# Substitutions in a minibinder against a RecO N-terminal domain protein

The target was the DNA replication/recombination mediator RecO N-terminal domain-containing protein from Candidatus Sungbacteria.

Target sequence: MYSTEGIVLKKLDIGEADTLYGIYTRDYGKIRALAHGIRKEEAKLRGHLEVLSLSGIGFVVGRAGEKLIAANLMRFWPQVRSREHTVRLATEIARDVDTQCFPGEKDESVWELLLATFAALDRDDFSDDEAQSFLTDFRGRLREHLGYGASEEEEIV

Starting binder sequence: SKVTEEQKERFLELLEKRQEDNISEDEFVELLKLAVEFLGGDGRDPLDFIFDFDEEEFEEMVNR

Predicted complex (target, then binder):
Amino acid sequence: MYSTEGIVLKKLDIGEADTLYGIYTRDYGKIRALAHGIRKEEAKLRGHLEVLSLSGIGFVVGRAGEKLIAANLMRFWPQVRSREHTVRLATEIARDVDTQCFPGEKDESVWELLLATFAALDRDDFSDDEAQSFLTDFRGRLREHLGYGASEEEEIV
Amino acid sequence: SKVTEEQKERFLELLEKRQEDNISEDEFVELLKLAVEFLGGDGRDPLDFIFDFDEEEFEEMVNR
Repeated sequence: MYSTEGIVLKKLDIGEADTLYGIYTRDYGKIRALAHGIRKEEAKLRGHLEVLSLSGIGFVVGRAGEKLIAANLMRFWPQVRSREHTVRLATEIARDVDTQCFPGEKDESVWELLLATFAALDRDDFSDDEAQSFLTDFRGRLREHLGYGASEEEEIV
Repeated sequence: SKVTEEQKERFLELLEKRQEDNISEDEFVELLKLAVEFLGGDGRDPLDFIFDFDEEEFEEMVNR
């Protein structure tokens, strides 16, 4: 069993009992884990997994994919979701991380960037002026932190 | 279960893509949804169904 902290980037209902979660984890990078809610213990997971929130999670690696087996909500970030501006920004940020981060690769700098980003969006005094460049600034920093391995040379030029 | 011929053909196509490691994220989600639909409340984990795919079982399910 693997245990870590993760920020839920997205979720998708596969059926009435199954939910697929995209999660950026501190210790294992991005994972995509299925919560199969037929079993009683796994059905409890949904109450602790909110999109755009921080949770402690436990999972196992199966040959067909990751299976989610434990979750505890740690931070909800209420201001992020209470304002249209910040919900929209947080949603775009989660989408960027989901599409651009390599699965399974731990990156502490991306983790710290995400935590700082959500904390900033959660401030009571987050302003419309701050919102103007927020996504562009985040995207620049994300690009820098994801680094350019041998396969990313085009972005350097 | 009310499985259409189109669903059967699509499932097998997606399963082949997964087995060849040539499946997109959207296609993987589609594969999972079809697996859940074929299982019809069976309670079996759709990842296990896909991983342990049995052609004879599948034919019996779709011909019911």

All structures and binding outcomes here were computed, and none was measured.

## Phenylalanine in place of Leu47

One would expect the Phe47 mutant to bind more weakly than the starting design, which remained the baseline. Neither had a reliable pose, so contacts could not explain this helix 3 result.

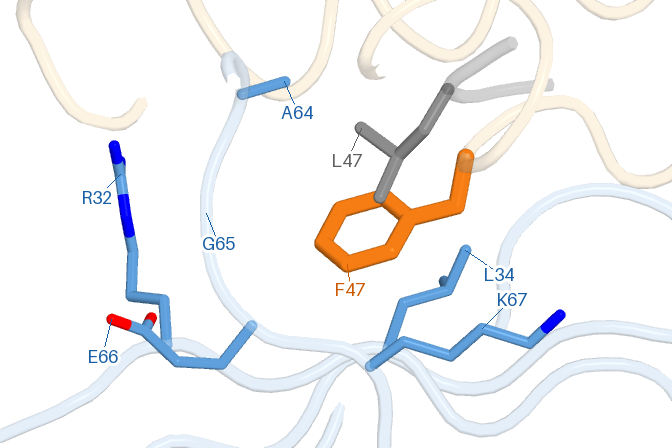
Phenylalanine in place of Leu47 near target Leu34 and Lys67, with the old side chain gray, the new one orange and target residues blue. Here and below, any dashes link polar atoms that lie close in one sampled model; some don't hold up in repeat predictions, and the text doesn't count them.

## Tyrosine in place of Val36, glutamine in place of Gly43, leucine in place of Pro46

Bearing these substitutions in helix 2, a loop and helix 3, the binder was predicted to bind with roughly unchanged strength. Its placement remained uncertain, and the baseline stayed.

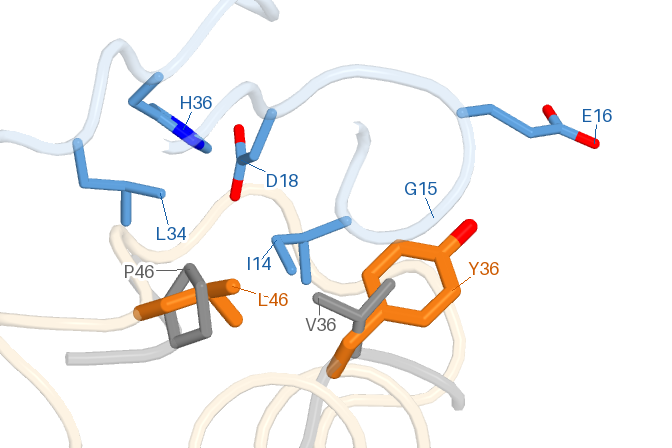
Tyrosine and leucine in place of Val36 and Pro46, with target Gly15, Leu34 and His36.

## Tyrosine in place of Phe28

Predicted affinity improved with Tyr28, and this mutant became the baseline. The binder now had a defined pose, with this helix 2 residue resting against target Leu20 and hydrogen bonding to the backbone of target Ala64. The added hydroxyl probably supplied an anchor that phenylalanine could not.

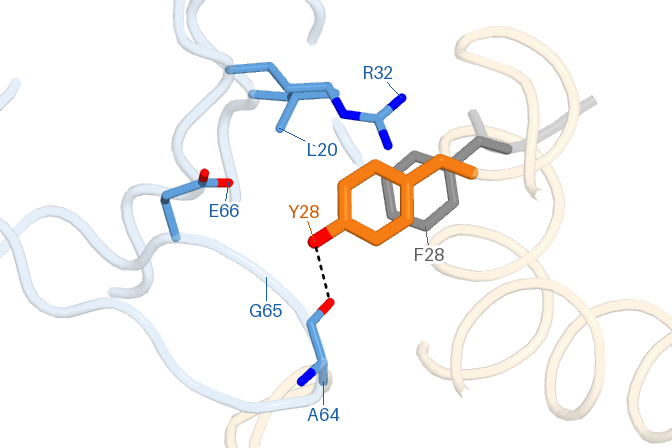
Tyrosine in place of Phe28, with target Leu20 and Ala64.

## Glutamate in place of Tyr28, glycine in place of Asp45, valine in place of Phe51

One would expect this mutant to bind more weakly than the baseline, and its pose was unresolved. It gave up the Tyr28 anchor, loop residue Asp45's salt bridge to target Lys67, and helix 3 residue Phe51's packing against target Arg63. Any of these could have mattered.

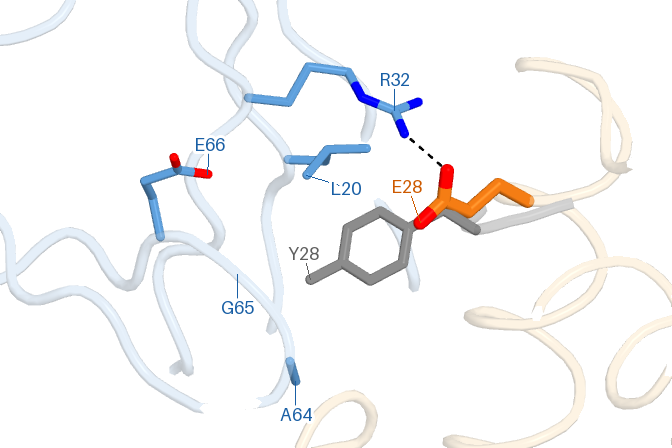
Glutamate in place of Tyr28, with target Leu20 and Ala64.

## Tyrosine in place of Arg18, glutamate in place of Gln19, tyrosine in place of Gly43

Bearing these substitutions, the binder was predicted to bind less strongly, with no clear placement. In helix 1, Arg18 had hydrogen bonded to the backbone of target Arg63, while Gln19 had no lasting contact. The backbone of binder Gly43 had bonded to target His36. The effects could not be separated.

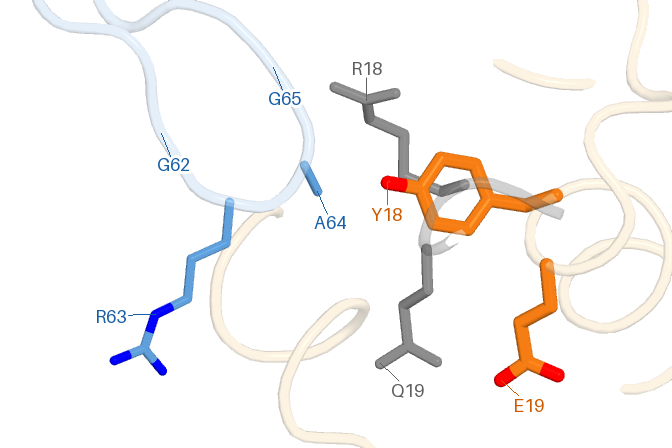
Tyrosine and glutamate in place of Arg18 and Gln19, with target Arg63 and Ala64.

## Tryptophan in place of Ile50

Predicted affinity fell sharply with Trp50. In helix 3, Ile50 had lain against target Ala64, and the much larger indole may not have fitted there, although no dependable pose confirmed this.

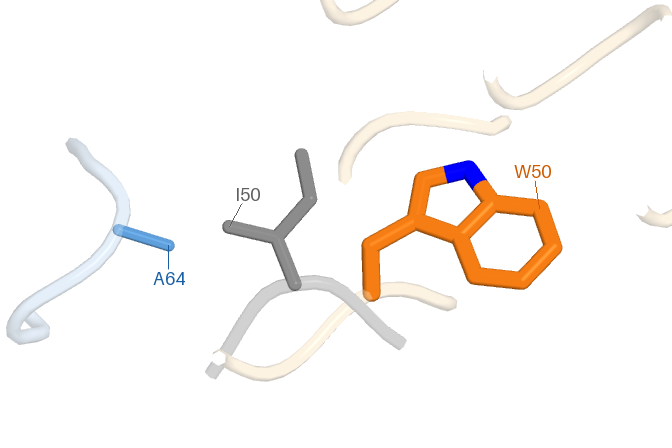
Tryptophan in place of Ile50, with target Ala64.

## Glutamine in place of Leu47, glutamate in place of Asp48

One would expect this helix 3 mutant to bind about as tightly as the baseline, which was retained. Leu47 had touched target Leu34, Ala64 and Lys67, whereas Gln47 kept only Leu34. Glu48, like Asp48, merely grazed the target. Binder residues 18 and 28 lost their hydrogen bonds, perhaps offset by new packing and a salt bridge from binder Asp52 to target Arg63.

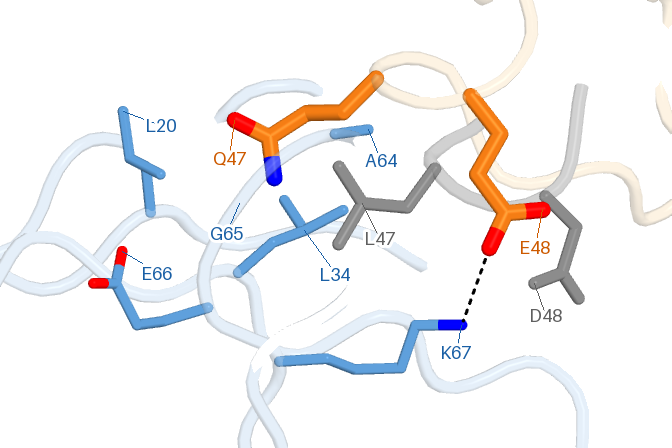
Glutamine and glutamate in place of Leu47 and Asp48, with target Leu34, Ala64 and Lys67.

## Phenylalanine in place of Leu47, alongside Tyr28

Bearing Phe47, the binder was predicted to bind far less strongly. The pose in which Leu47 met target Leu34, Ala64 and Lys67 was no longer supported. A hydrophobic ring was evidently insufficient here, though the contacts did not show why.

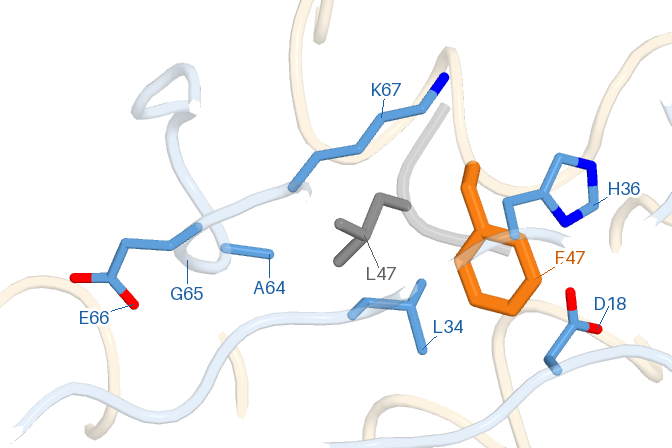
Phenylalanine in place of Leu47, with target Leu34, Ala64 and Lys67.

## Serine in place of Tyr28, glutamine in place of Glu37

Predicted affinity was reduced after these helix 2 substitutions, and the pose became uncertain. Glu37 had made no consistent contact, so Ser28 was the likelier cause. Serine has a hydroxyl but lacks the ring that spanned target Leu20 and Ala64.

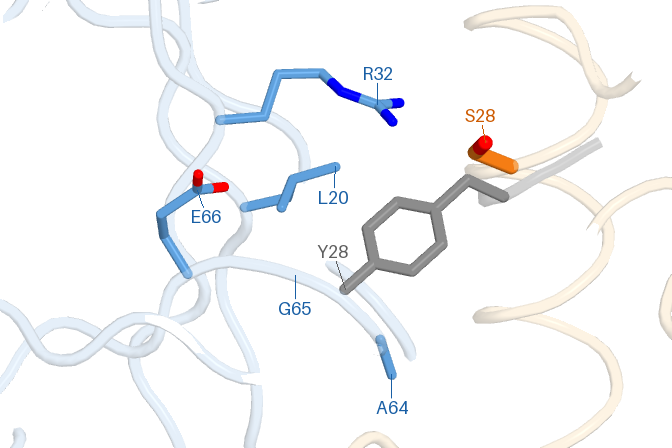
Serine in place of Tyr28, with target Leu20 and Ala64.

## Aspartate in place of Glu25, methionine in place of Tyr28

One would expect this mutant to bind much more weakly than the baseline, and it had no settled pose. In helix 2, Glu25 had formed a salt bridge with target Lys10, despite the nearby negative charge of target Asp98. Aspartate may have been too short, and methionine could not replace the tyrosine hydroxyl.

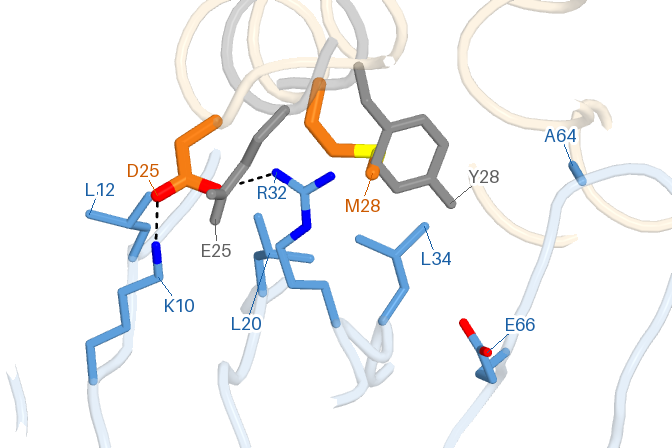
Aspartate and methionine in place of Glu25 and Tyr28, with target Lys10, Leu20 and Ala64.

## Asparagine in place of Leu47, tyrosine in place of Phe51

Bearing both substitutions, the binder was predicted to bind far less strongly and could not be placed reliably. Short, polar asparagine may have covered target Leu34 poorly, or the added hydroxyl may have disturbed the ring's fit against target Arg63.

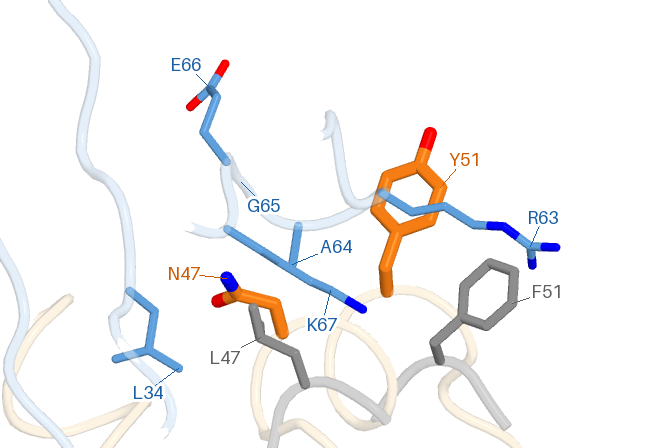
Asparagine and tyrosine in place of Leu47 and Phe51, with target Leu34 and Arg63.

## Glycine in place of Glu25, tyrosine in place of Leu32, methionine in place of Phe51

Predicted affinity dropped steeply after these substitutions, leaving no clear pose. They removed the charge that paired with target Lys10, enlarged the helix 2 residue lying on target Leu20 and Leu34, and took away the ring against target Arg63. No single cause was isolated.

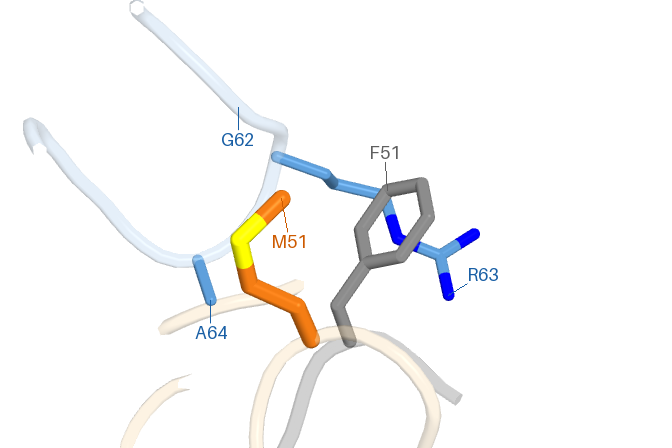
Methionine in place of Phe51, with target Gly62, Arg63 and Ala64.

## Histidine in place of Arg44

One would expect the His44 mutant to bind much more weakly than the baseline. Arg44, in a loop, had only brushed target His36, so its contacts did not account for the loss of a defined pose.

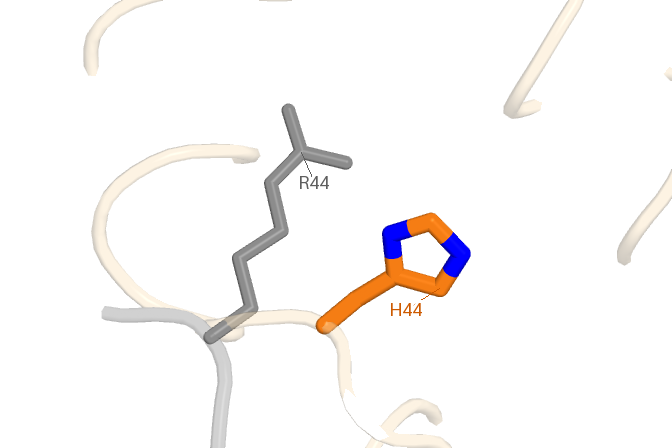
Histidine in place of Arg44, with no target residue close enough to draw.

## Isoleucine in place of Pro46, aspartate in place of Phe51

Bearing these helix 3 substitutions, the binder was predicted to bind more strongly, and it became the baseline. Pro46 had touched target Asp18, Leu34 and His36, while Ile46 kept only Leu34. Where Phe51 had simply leaned on target Arg63, Asp51 hydrogen bonded to the backbone of target Arg63 and Ala64, and its own backbone also bonded to Arg63.

A small carboxylate plausibly suited this loop's exposed backbone, though neither substitution was tested alone. Elsewhere, binder Tyr28 gained packing on target Ala64, while binder Leu32 and Gly43 lost contact with target Leu34 and His36, respectively.

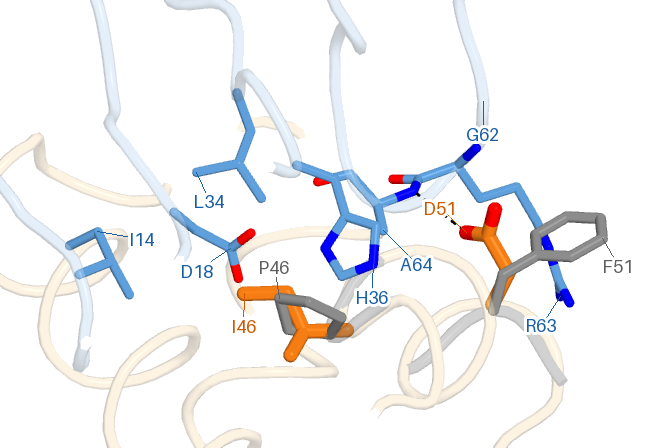
Isoleucine and aspartate in place of Pro46 and Phe51, with target Leu34, Arg63 and Ala64.

## Asparagine in place of Gly41

Predicted affinity was greatly reduced with Asn41, and the pose became unreliable. Gly41 had no persistent target contact to explain this. The binder's loop may have needed glycine's conformational freedom.

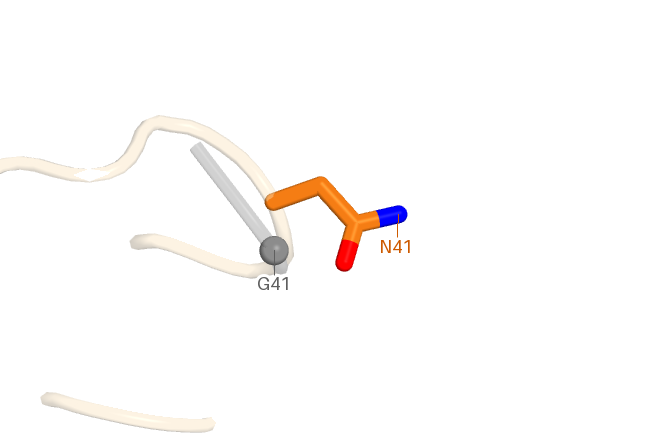
Asparagine in place of Gly41, with no target residue close enough to draw.

## Glutamine in place of Arg18

One would expect the Gln18 mutant to bind more tightly, and it was carried forward. Binder Arg18 had held a positive charge near target Arg32. Neutral glutamine probably relieved that repulsion, while keeping the hydrogen bond to the backbone of target Arg63 and packing against target Ala64.

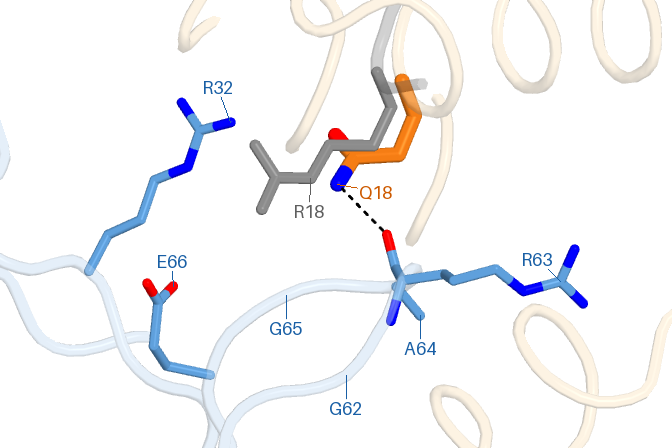
Glutamine in place of Arg18, with target Arg32, Arg63 and Ala64.

## Serine in place of Thr4, serine in place of Arg44, tyrosine in place of Leu47

Bearing all three substitutions, the binder was predicted to bind more strongly, and it became the baseline. Binder position 4, in a loop, stayed off the interface, and Ser44 only skimmed the target. Tyr47 kept leucine's contacts, extended them to target Gly65 and Glu66, and hydrogen bonded to the backbone of target Gly62 and Gly65. Binder Leu32, Val36 and Ile46 also gained packing.

The Tyr47 hydroxyl may explain the contrast with Phe47, but the backgrounds differed and tyrosine was not tested alone.

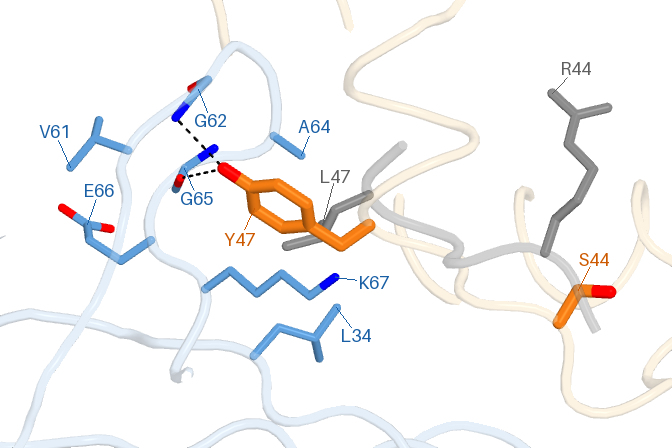
Serine and tyrosine in place of Arg44 and Leu47, with target Leu34, Gly62 and Gly65.

## Aspartate in place of Leu15, alanine in place of Leu32

Predicted affinity fell heavily after these substitutions, and no trustworthy pose remained. Binder Leu32 had covered target Ile14, Leu20 and Leu34, a hydrophobic patch that alanine was probably too small to fill. Leu15 had hardly reached target Arg63, but aspartate could also have destabilized helix 1.

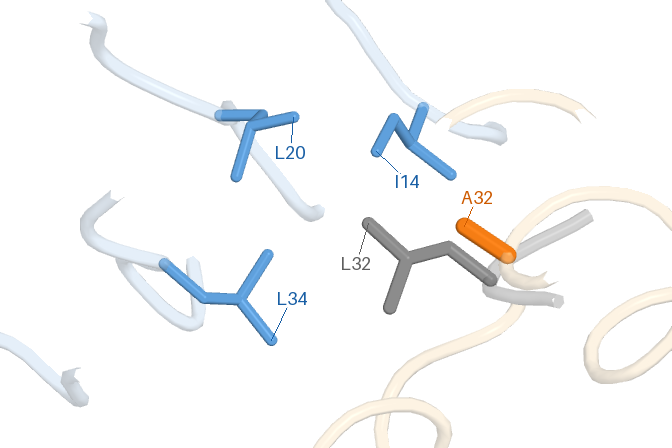
Alanine in place of Leu32, with target Ile14, Leu20 and Leu34.

## Methionine in place of Gln18, asparagine in place of Asp48

One would expect this mutant to bind about as tightly as the baseline, which was kept. Met18 traded the hydrogen bond to target Arg63 for packing on target Ala64. Asn48 replaced a salt bridge to target Lys67 with a hydrogen bond. Neither original interaction appeared essential.

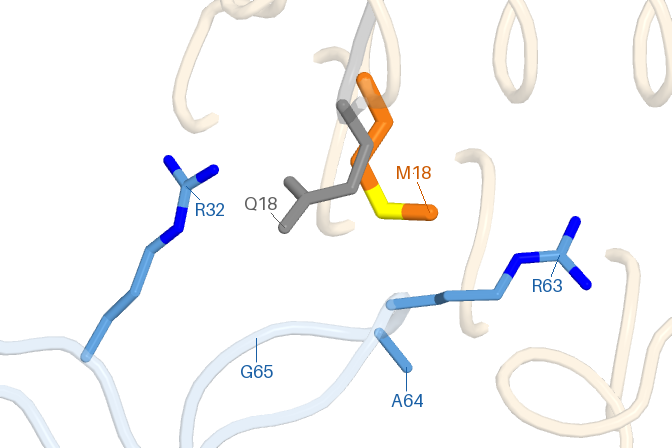
Methionine in place of Gln18, with target Arg32, Arg63 and Ala64.

## The final design

The best design carried Ser4, Gln18, Tyr28, Ser44, Ile46, Tyr47 and Asp51. It had a confidently modelled interface and was predicted to bind far more tightly than the starting design.

Final binder sequence: SKVSEEQKERFLELLEKQQEDNISEDEYVELLKLAVEFLGGDGSDIYDFIDDFDEEEFEEMVNR

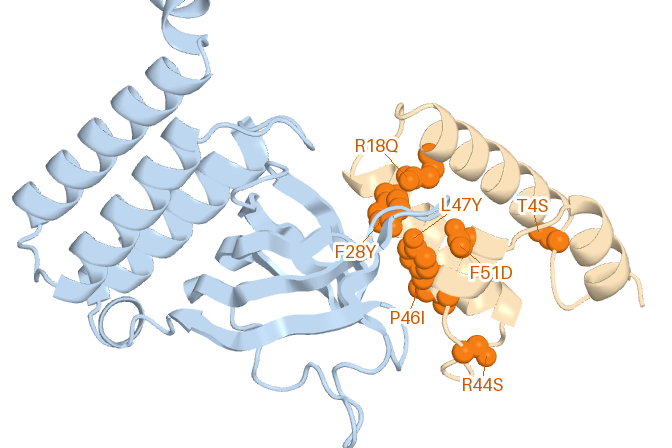
The final complex, with the target pale blue, the binder pale orange and side chains that differ from the start as orange spheres.

## What this target wants from a binder

The predictions favored hydrogen bonds to the target's backbone from Gly62 to Gly65, supplied by binder Tyr28, Tyr47, Asp51 and Gln18. Tyr28 had the most direct support. Position 18 appeared to prefer a neutral, flexible side chain beside target Arg32.

They also favored aliphatic cover for the target's hydrophobic strand residues, with binder Val29 on Leu12, Leu32 on Ile14, Leu20 and Leu34, and Ile46 on Leu34. Binder Ile50 rested on target Ala64. Acidic binder residues paired with lysines, Glu25 with target Lys10 and Asp45 and Asp48 with target Lys67, although the charge at position 48 seemed dispensable.

On the binder, the predictions argued against tryptophan at 50, phenylalanine at 47, asparagine at 41 and histidine at 44. Replacing Tyr28 or Leu32 also went with weaker predicted binding, though always alongside other substitutions.